# Side-chain swaps in a nanobody against a DUF1491 protein

The target is a DUF1491 domain-containing protein from Aquisalinus.

Target sequence: MIRIKTAIFVDAWRRRCQQGGAFATVLRRGDGDAGMVAVRVYQRGEPMRVWMETRDINGERAWRDLTRGGASEQEADRLLEREVSFDPDLWIVEVEDREGRPFLQEKLLDDGEM

Starting nanobody, numbered sequentially: QVQLVESGGGLVQAGGSLRLSCAASGATFISIAMTWFRQAPGKEREFVAAVNYVVDYTTYLPSVKGRFTISRDNAKNTVYLQMSSLKPEDTAVYYCGGLFSEDPGGTLLRRYWGQGTQVTVSS

Co-folded model of the target and the binder:
Amino acid sequence: MIRIKTAIFVDAWRRRCQQGGAFATVLRRGDGDAGMVAVRVYQRGEPMRVWMETRDINGERAWRDLTRGGASEQEADRLLEREVSFDPDLWIVEVEDREGRPFLQEKLLDDGEM
Amino acid sequence: QVQLVESGGGLVQAGGSLRLSCAASGATFISIAMTWFRQAPGKEREFVAAVNYVVDYTTYLPSVKGRFTISRDNAKNTVYLQMSSLKPEDTAVYYCGGLFSEDPGGTLLRRYWGQGTQVTVSS
């Protein structure tokens, strides 16, 4: 299975956000070829959500909810600081969207996880 | 602490130009992004333009693309919004927003806003 370079994936994701009327920001550059991605989702008046790249049972890209349904900005910062300490190649990106969409095309693992 | 100070607003005739400035001062925080927003009376705040320092890109509201240009002068810690071909519908208070990190890893985020500067475009 061929994996798209992470820098290309992030650029495509940014453009998809813009096309959907959302505001995307790259917060931290990770490894451009193979870095994993964390996506912060900001919706005004709602808790932050953070989707962490992982793999499903079939080995396909999937996203798990690191914030388990939502977190304050400070909690999201702390969770991601910890992830970076384990994986310095991690990309961190953020989308602000009035509907709280992450603009991710792969499976989002259920908030009941988990 | 970072302080953002906006300047350059004013009254201009339609078709005219203005250059807004946003000067950042304060501690040795790492710049992640600088953003311009605007808000007209009775309307929601609207994104206008942003520059991203992490991967060096700019983004524009479609209705201003080609008329407005965001740029930066790192030596002065200043971001500019050059506005050309101004229209009455560009009338608003323009706010500078800044996103900074206290750490090199980009995880301890600080968000700051300027006071806003009024832009009025007369027909």

All structures and outcomes here are computed predictions, not measurements.

## Candidate 1

Problem: Does T107V in CDR3 improve binding?

Solution: Yes, predicted binding goes up. Thr107 packs only against target Glu81, whereas valine also reaches Asp77, Leu80 and Val84. Replacing a hydroxyl with a methyl probably suits this partly hydrophobic helix face. The candidate becomes the working design.

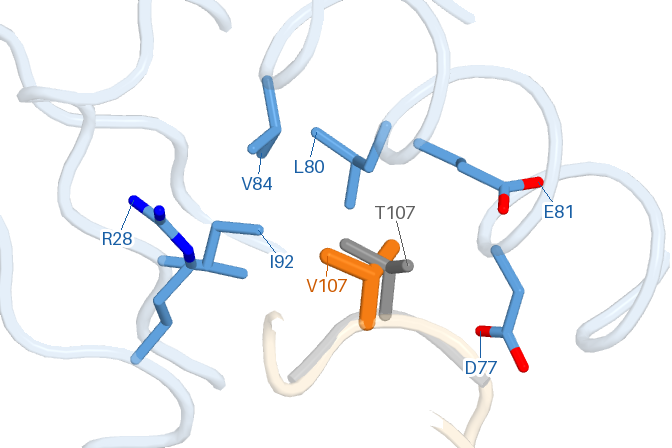
T107V near target Asp77, Leu80, Glu81 and Val84, with the old side chain gray, the new orange and the target's residues blue. Each close-up shows one of several predicted models, with close polar atoms joined by dashes; the discussion ignores those that don't recur across predictions.

## Candidate 2

Problem: Does L109F in CDR3 strengthen, weaken or preserve binding?

Solution: It preserves it, by this estimate. Phe109 gains packing on target Leu27, but Leu109's backbone hydrogen bond to target Asp77 disappears. Gains and losses elsewhere in the loop may likewise cancel. The swap is set aside.

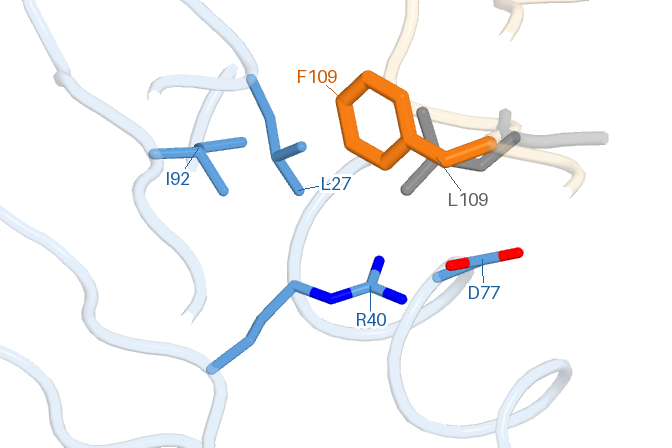
L109F near target Leu27, Asp77 and Ile92.

## Candidate 3

Problem: Does V54I/Y57Q in CDR2 compromise binding relative to the working design?

Solution: Yes, the prediction is weaker. Ile54 loses valine's contact with target Leu27. Gln57 hydrogen-bonds to target Arg14 but gives up tyrosine's packing and its bonds to the backbone of target Ala24 and Val26, apparently a poor trade. Neither swap is kept.

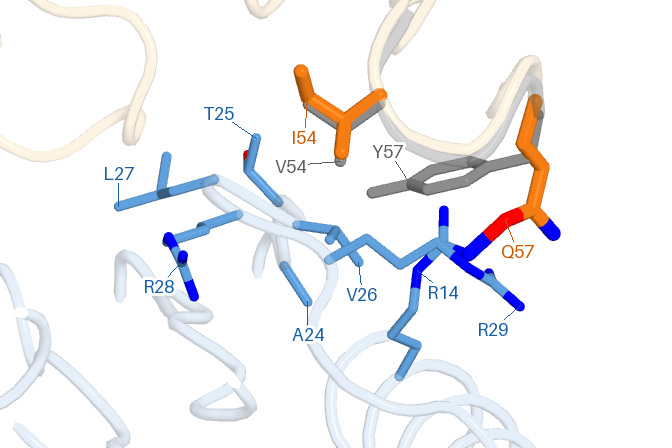
V54I/Y57Q near target Arg14 and Ala24 through Arg29.

## Candidate 4

Problem: What is the verdict on V54P/L108N, in CDR2 and CDR3?

Solution: Unfavourable, with far weaker predicted binding. Val54 covers target Val26 through Arg29, and Leu108 rests on target Glu81. Proline might distort CDR2, but the variant cannot be placed reliably, so the cause is uncertain. Both are dropped.

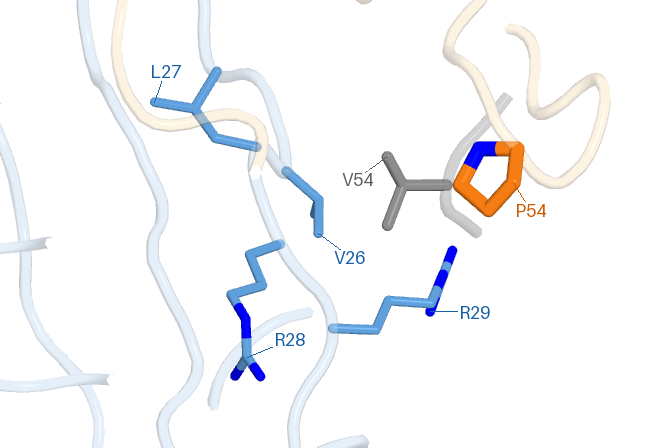
V54P near target Val26 through Arg29.

## Candidate 5

Problem: Would V55A/L109T, in CDR2 and CDR3, bind better or worse than the working design?

Solution: Far worse, in the model. Alanine seems too short to replace Val55 against target Val26, Arg29 and Trp91. Thr109 adds a hydrogen bond to target Arg40, but the binder shifts and loses packing on target Phe23. The pair is discarded.

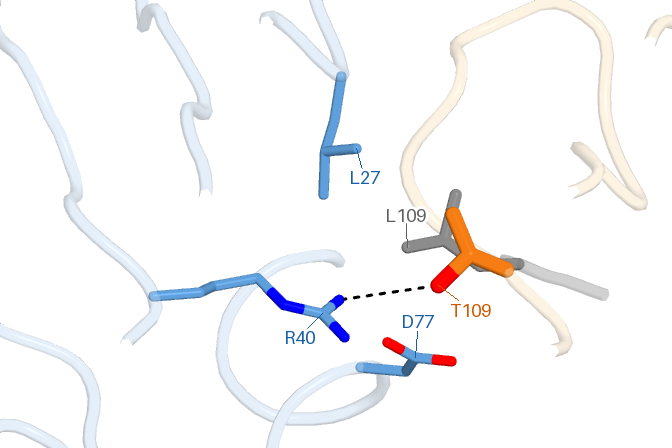
L109T near target Leu27, Arg40 and Asp77.

## Candidate 6

Problem: Does R111H in CDR3 hurt or help binding?

Solution: It hurts predicted binding badly. Arg111 forms salt bridges with target Glu73 and Glu94, despite the like charge of target Arg40 nearby. The variant has no dependable pose, but shorter, mostly neutral histidine probably cannot sustain those bridges. Arginine stays.

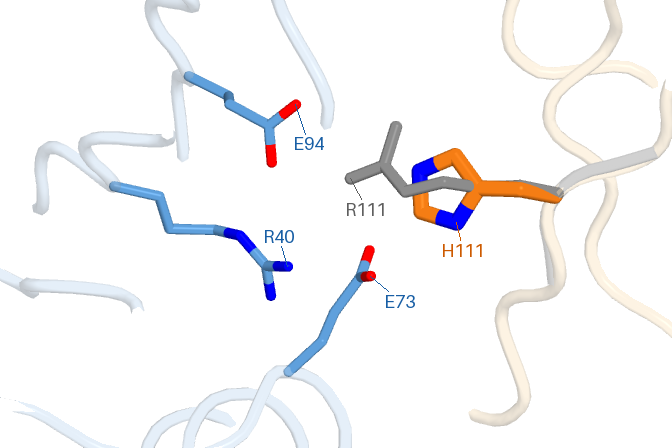
R111H, overlaid on the earlier design's pose, near target Arg40, Glu73 and Glu94.

## Candidate 7

Problem: Does L99Y/L109F in CDR3 make the binder bind better?

Solution: Yes, computed binding improves. Leu99 only grazes target Thr25 and Leu27; tyrosine packs against both and hydrogen-bonds to Glu94. Phe109 trades the backbone bond to target Asp77 for packing on Leu27 and Ile92. Since L109F alone is neutral, Tyr99 probably drives the gain, perhaps with its help. Both join the working design.

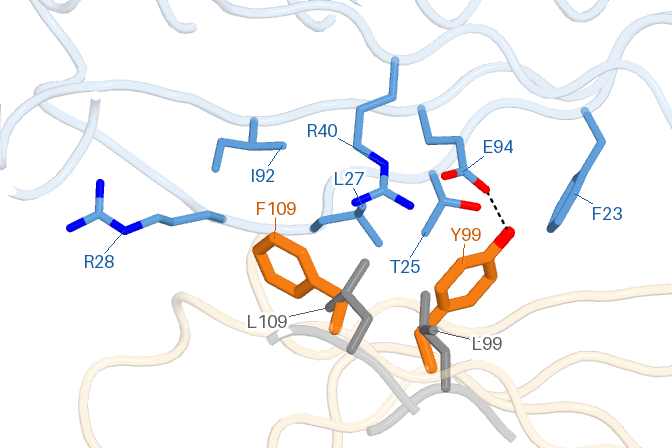
L99Y/L109F near target Thr25, Leu27, Ile92 and Glu94.

## Candidate 8

Problem: Does T35M/L108K, in CDR1 and CDR3, strengthen, weaken or preserve binding?

Solution: It strengthens it, by this estimate. Met35, like threonine, contacts target Phe23, and its flexible nonpolar chain may fit the ring better. Lys108 packs against target Asp77, which leucine hardly reaches, bringing positive charge to an acidic helix. Their contributions cannot be separated, and both are carried forward.

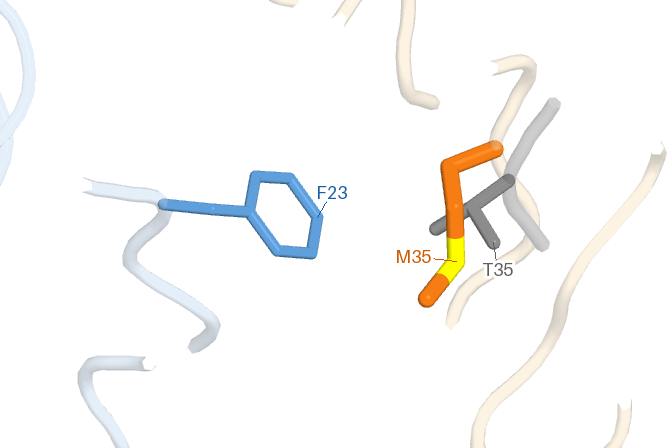
T35M near target Phe23.

## Candidate 9

Problem: Does Y57F/R110K, in CDR2 and CDR3, compromise binding?

Solution: Yes, modelled binding falls. Lacking the hydroxyl, Phe57 stays on target Arg14 but loses the packing and backbone bond at Val26. Lys110 retains positive charge, yet not arginine's salt bridge to target Asp77 or packing on Glu73. Neither swap is adopted.

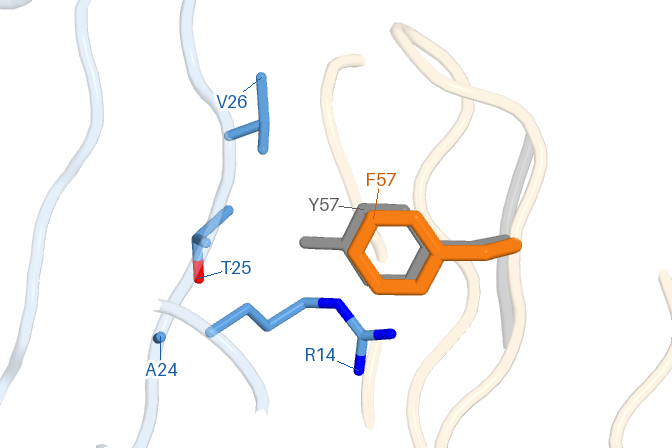
Y57F near target Arg14 and Val26.

## Candidate 10

Problem: What is the verdict on A50P/N52Y in CDR2?

Solution: Strongly unfavourable, as predicted binding drops sharply. Pro50 loses alanine's contact with target Phe23. Tyr52 reaches target Arg14, Ala24 and Thr25 but forfeits asparagine's bond to the Val26 backbone. Binder Val54 and Tyr57 also lose contacts, suggesting a disturbed loop. The working design stands.

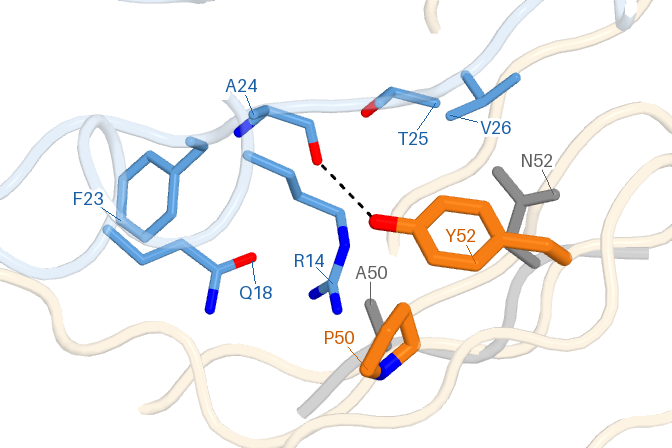
A50P/N52Y near target Arg14 and Phe23 through Val26.

## Candidate 11

Problem: Would M35T/Y99I, in CDR1 and CDR3, bind better or worse?

Solution: Worse than the working design, by prediction. The restored Thr35 still touches target Phe23. Ile99 keeps only target Leu27, losing Thr25 and the hydrogen bond to Glu94, while binder Arg111 loses its bridge to target Glu73. Both swaps are dropped.

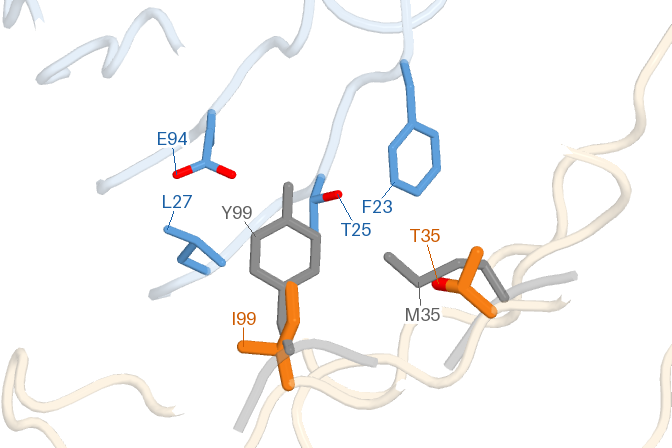
M35T/Y99I near target Phe23, Thr25, Leu27 and Glu94.

## Candidate 12

Problem: Does Y99S/R111S in CDR3 hurt or help?

Solution: It hurts computed binding. Ser99 only brushes target Thr25 and Leu27, and Ser111 makes no lasting contact. Serine seems too short to replace either residue's link to target Glu94. The pair is not kept.

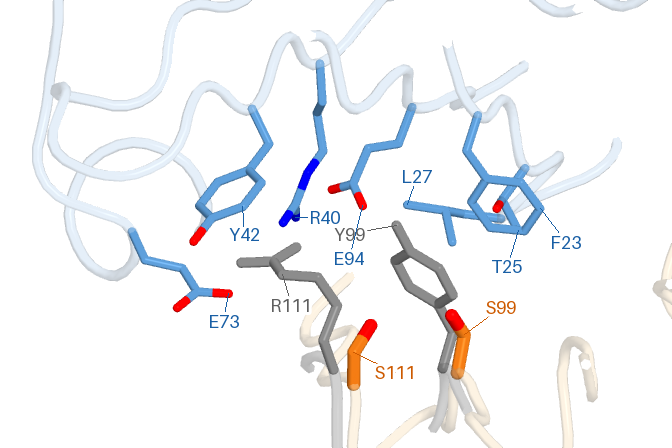
Y99S/R111S near target Thr25, Leu27, Glu73 and Glu94.

## Candidate 13

Problem: Does V54L/F109H, in CDR2 and CDR3, improve binding?

Solution: No, it is predicted to bind far worse. Leu54 merely skims target Arg29, where valine packs along Leu27 through Arg29. His109 packs on target Leu27 and bonds to its backbone but loses Ile92. A new salt bridge from binder Lys108 to target Glu81 apparently cannot compensate. Both swaps are discarded.

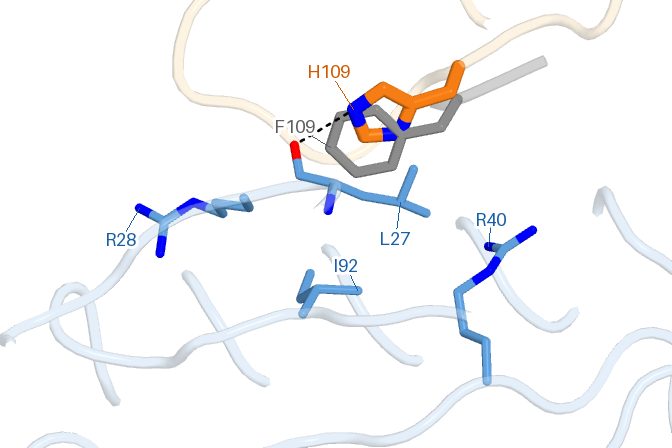
F109H near target Leu27 and Ile92.

## Candidate 14

Problem: Does Y57S/R111D, in CDR2 and CDR3, strengthen, weaken or preserve binding?

Solution: It weakens it greatly, by this estimate. No trustworthy pose emerges, but serine removes the ring lying on target Arg14 and Val26, and aspartate would probably repel target Glu73 and Glu94. The working design is unchanged.

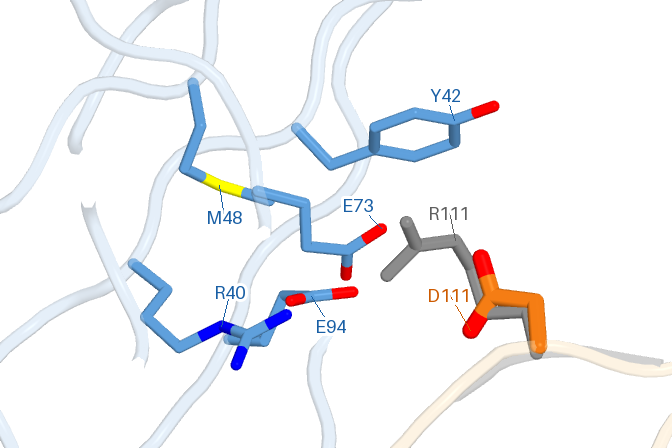
R111D, overlaid on the earlier design's pose, near target Arg40, Glu73 and Glu94.

## Candidate 15

Problem: Does Y99D/R111H in CDR3 compromise binding?

Solution: Yes, predicted binding declines. Asp99 loses tyrosine's packing and its bond to target Glu94, and His111 scarcely reaches the glutamates that arginine bridges. The contacts do not explain why this costs less than R111H alone does in an earlier working design. Neither is retained.

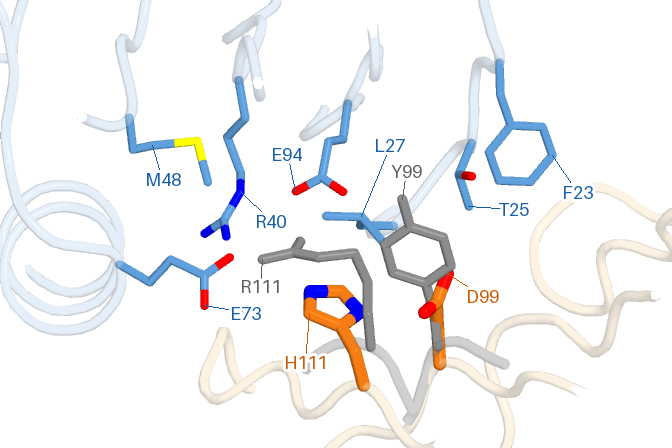
Y99D/R111H near target Thr25, Leu27, Glu73 and Glu94.

## Candidate 16

Problem: What is the verdict on R110N/R111Y in CDR3?

Solution: Unfavourable, with weaker modelled binding. Neither neutral replacement holds a stable contact, so the salt bridges to target Glu73, Asp77 and Glu94 vanish. Binder Val107 and Lys108 also leave target Asp77. Both arginines stay.

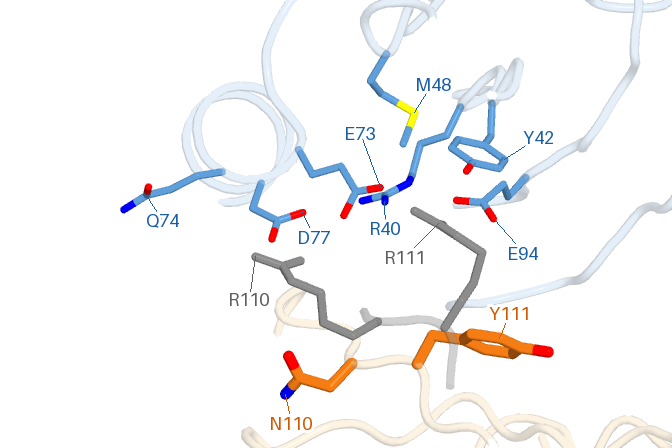
R110N/R111Y near target Glu73, Asp77 and Glu94.

## What this target wants

Candidate 8 is the best design. It carries T35M/L99Y/T107V/L108K/L109F and is predicted to bind far better than the start, with a confidently modelled interface.

Final sequence: QVQLVESGGGLVQAGGSLRLSCAASGATFISIAMMWFRQAPGKEREFVAAVNYVVDYTTYLPSVKGRFTISRDNAKNTVYLQMSSLKPEDTAVYYCGGYFSEDPGGVKFRRYWGQGTQVTVSS

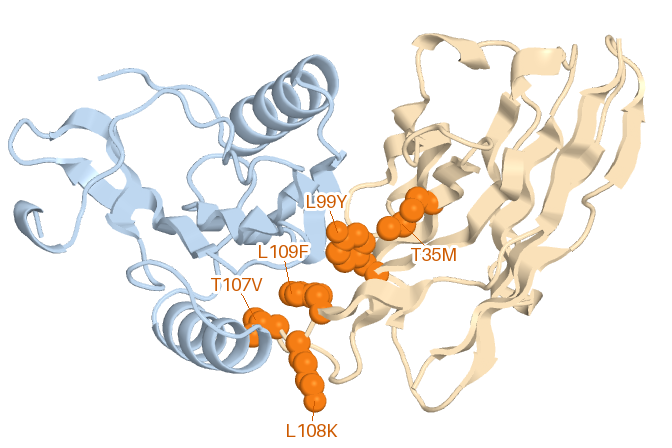
The final complex, with the target pale blue, the binder pale orange and side chains that differ from the start as orange spheres.

Along the target's strand from Phe23 to Arg28, the predictions favor close packing and hydrogen bonds to the backbone. Binder Met35, Phe37, Phe47 and Ala50 surround target Phe23. Binder Asn52 and Tyr57 bond to the backbone of target Val26, with compact valines at binder positions 54 and 55 packing alongside.

In CDR3, they favor a tyrosine at 99 that spans target Leu27 and Glu94, a small hydrophobic residue at 107 against target Leu80 and Val84, and a nonpolar side chain at 109 near target Leu27 and Ile92. The target's acidic Glu73, Asp77 and Glu94 appear to suit long, positive side chains: binder Lys108, Arg110 and especially Arg111.

The predictions argue against replacing Arg111, removing either Tyr57 or Tyr99, resizing the CDR2 valines or putting proline into CDR2. Most of these warnings come from paired swaps, so only the one for Arg111 rests on an isolated change.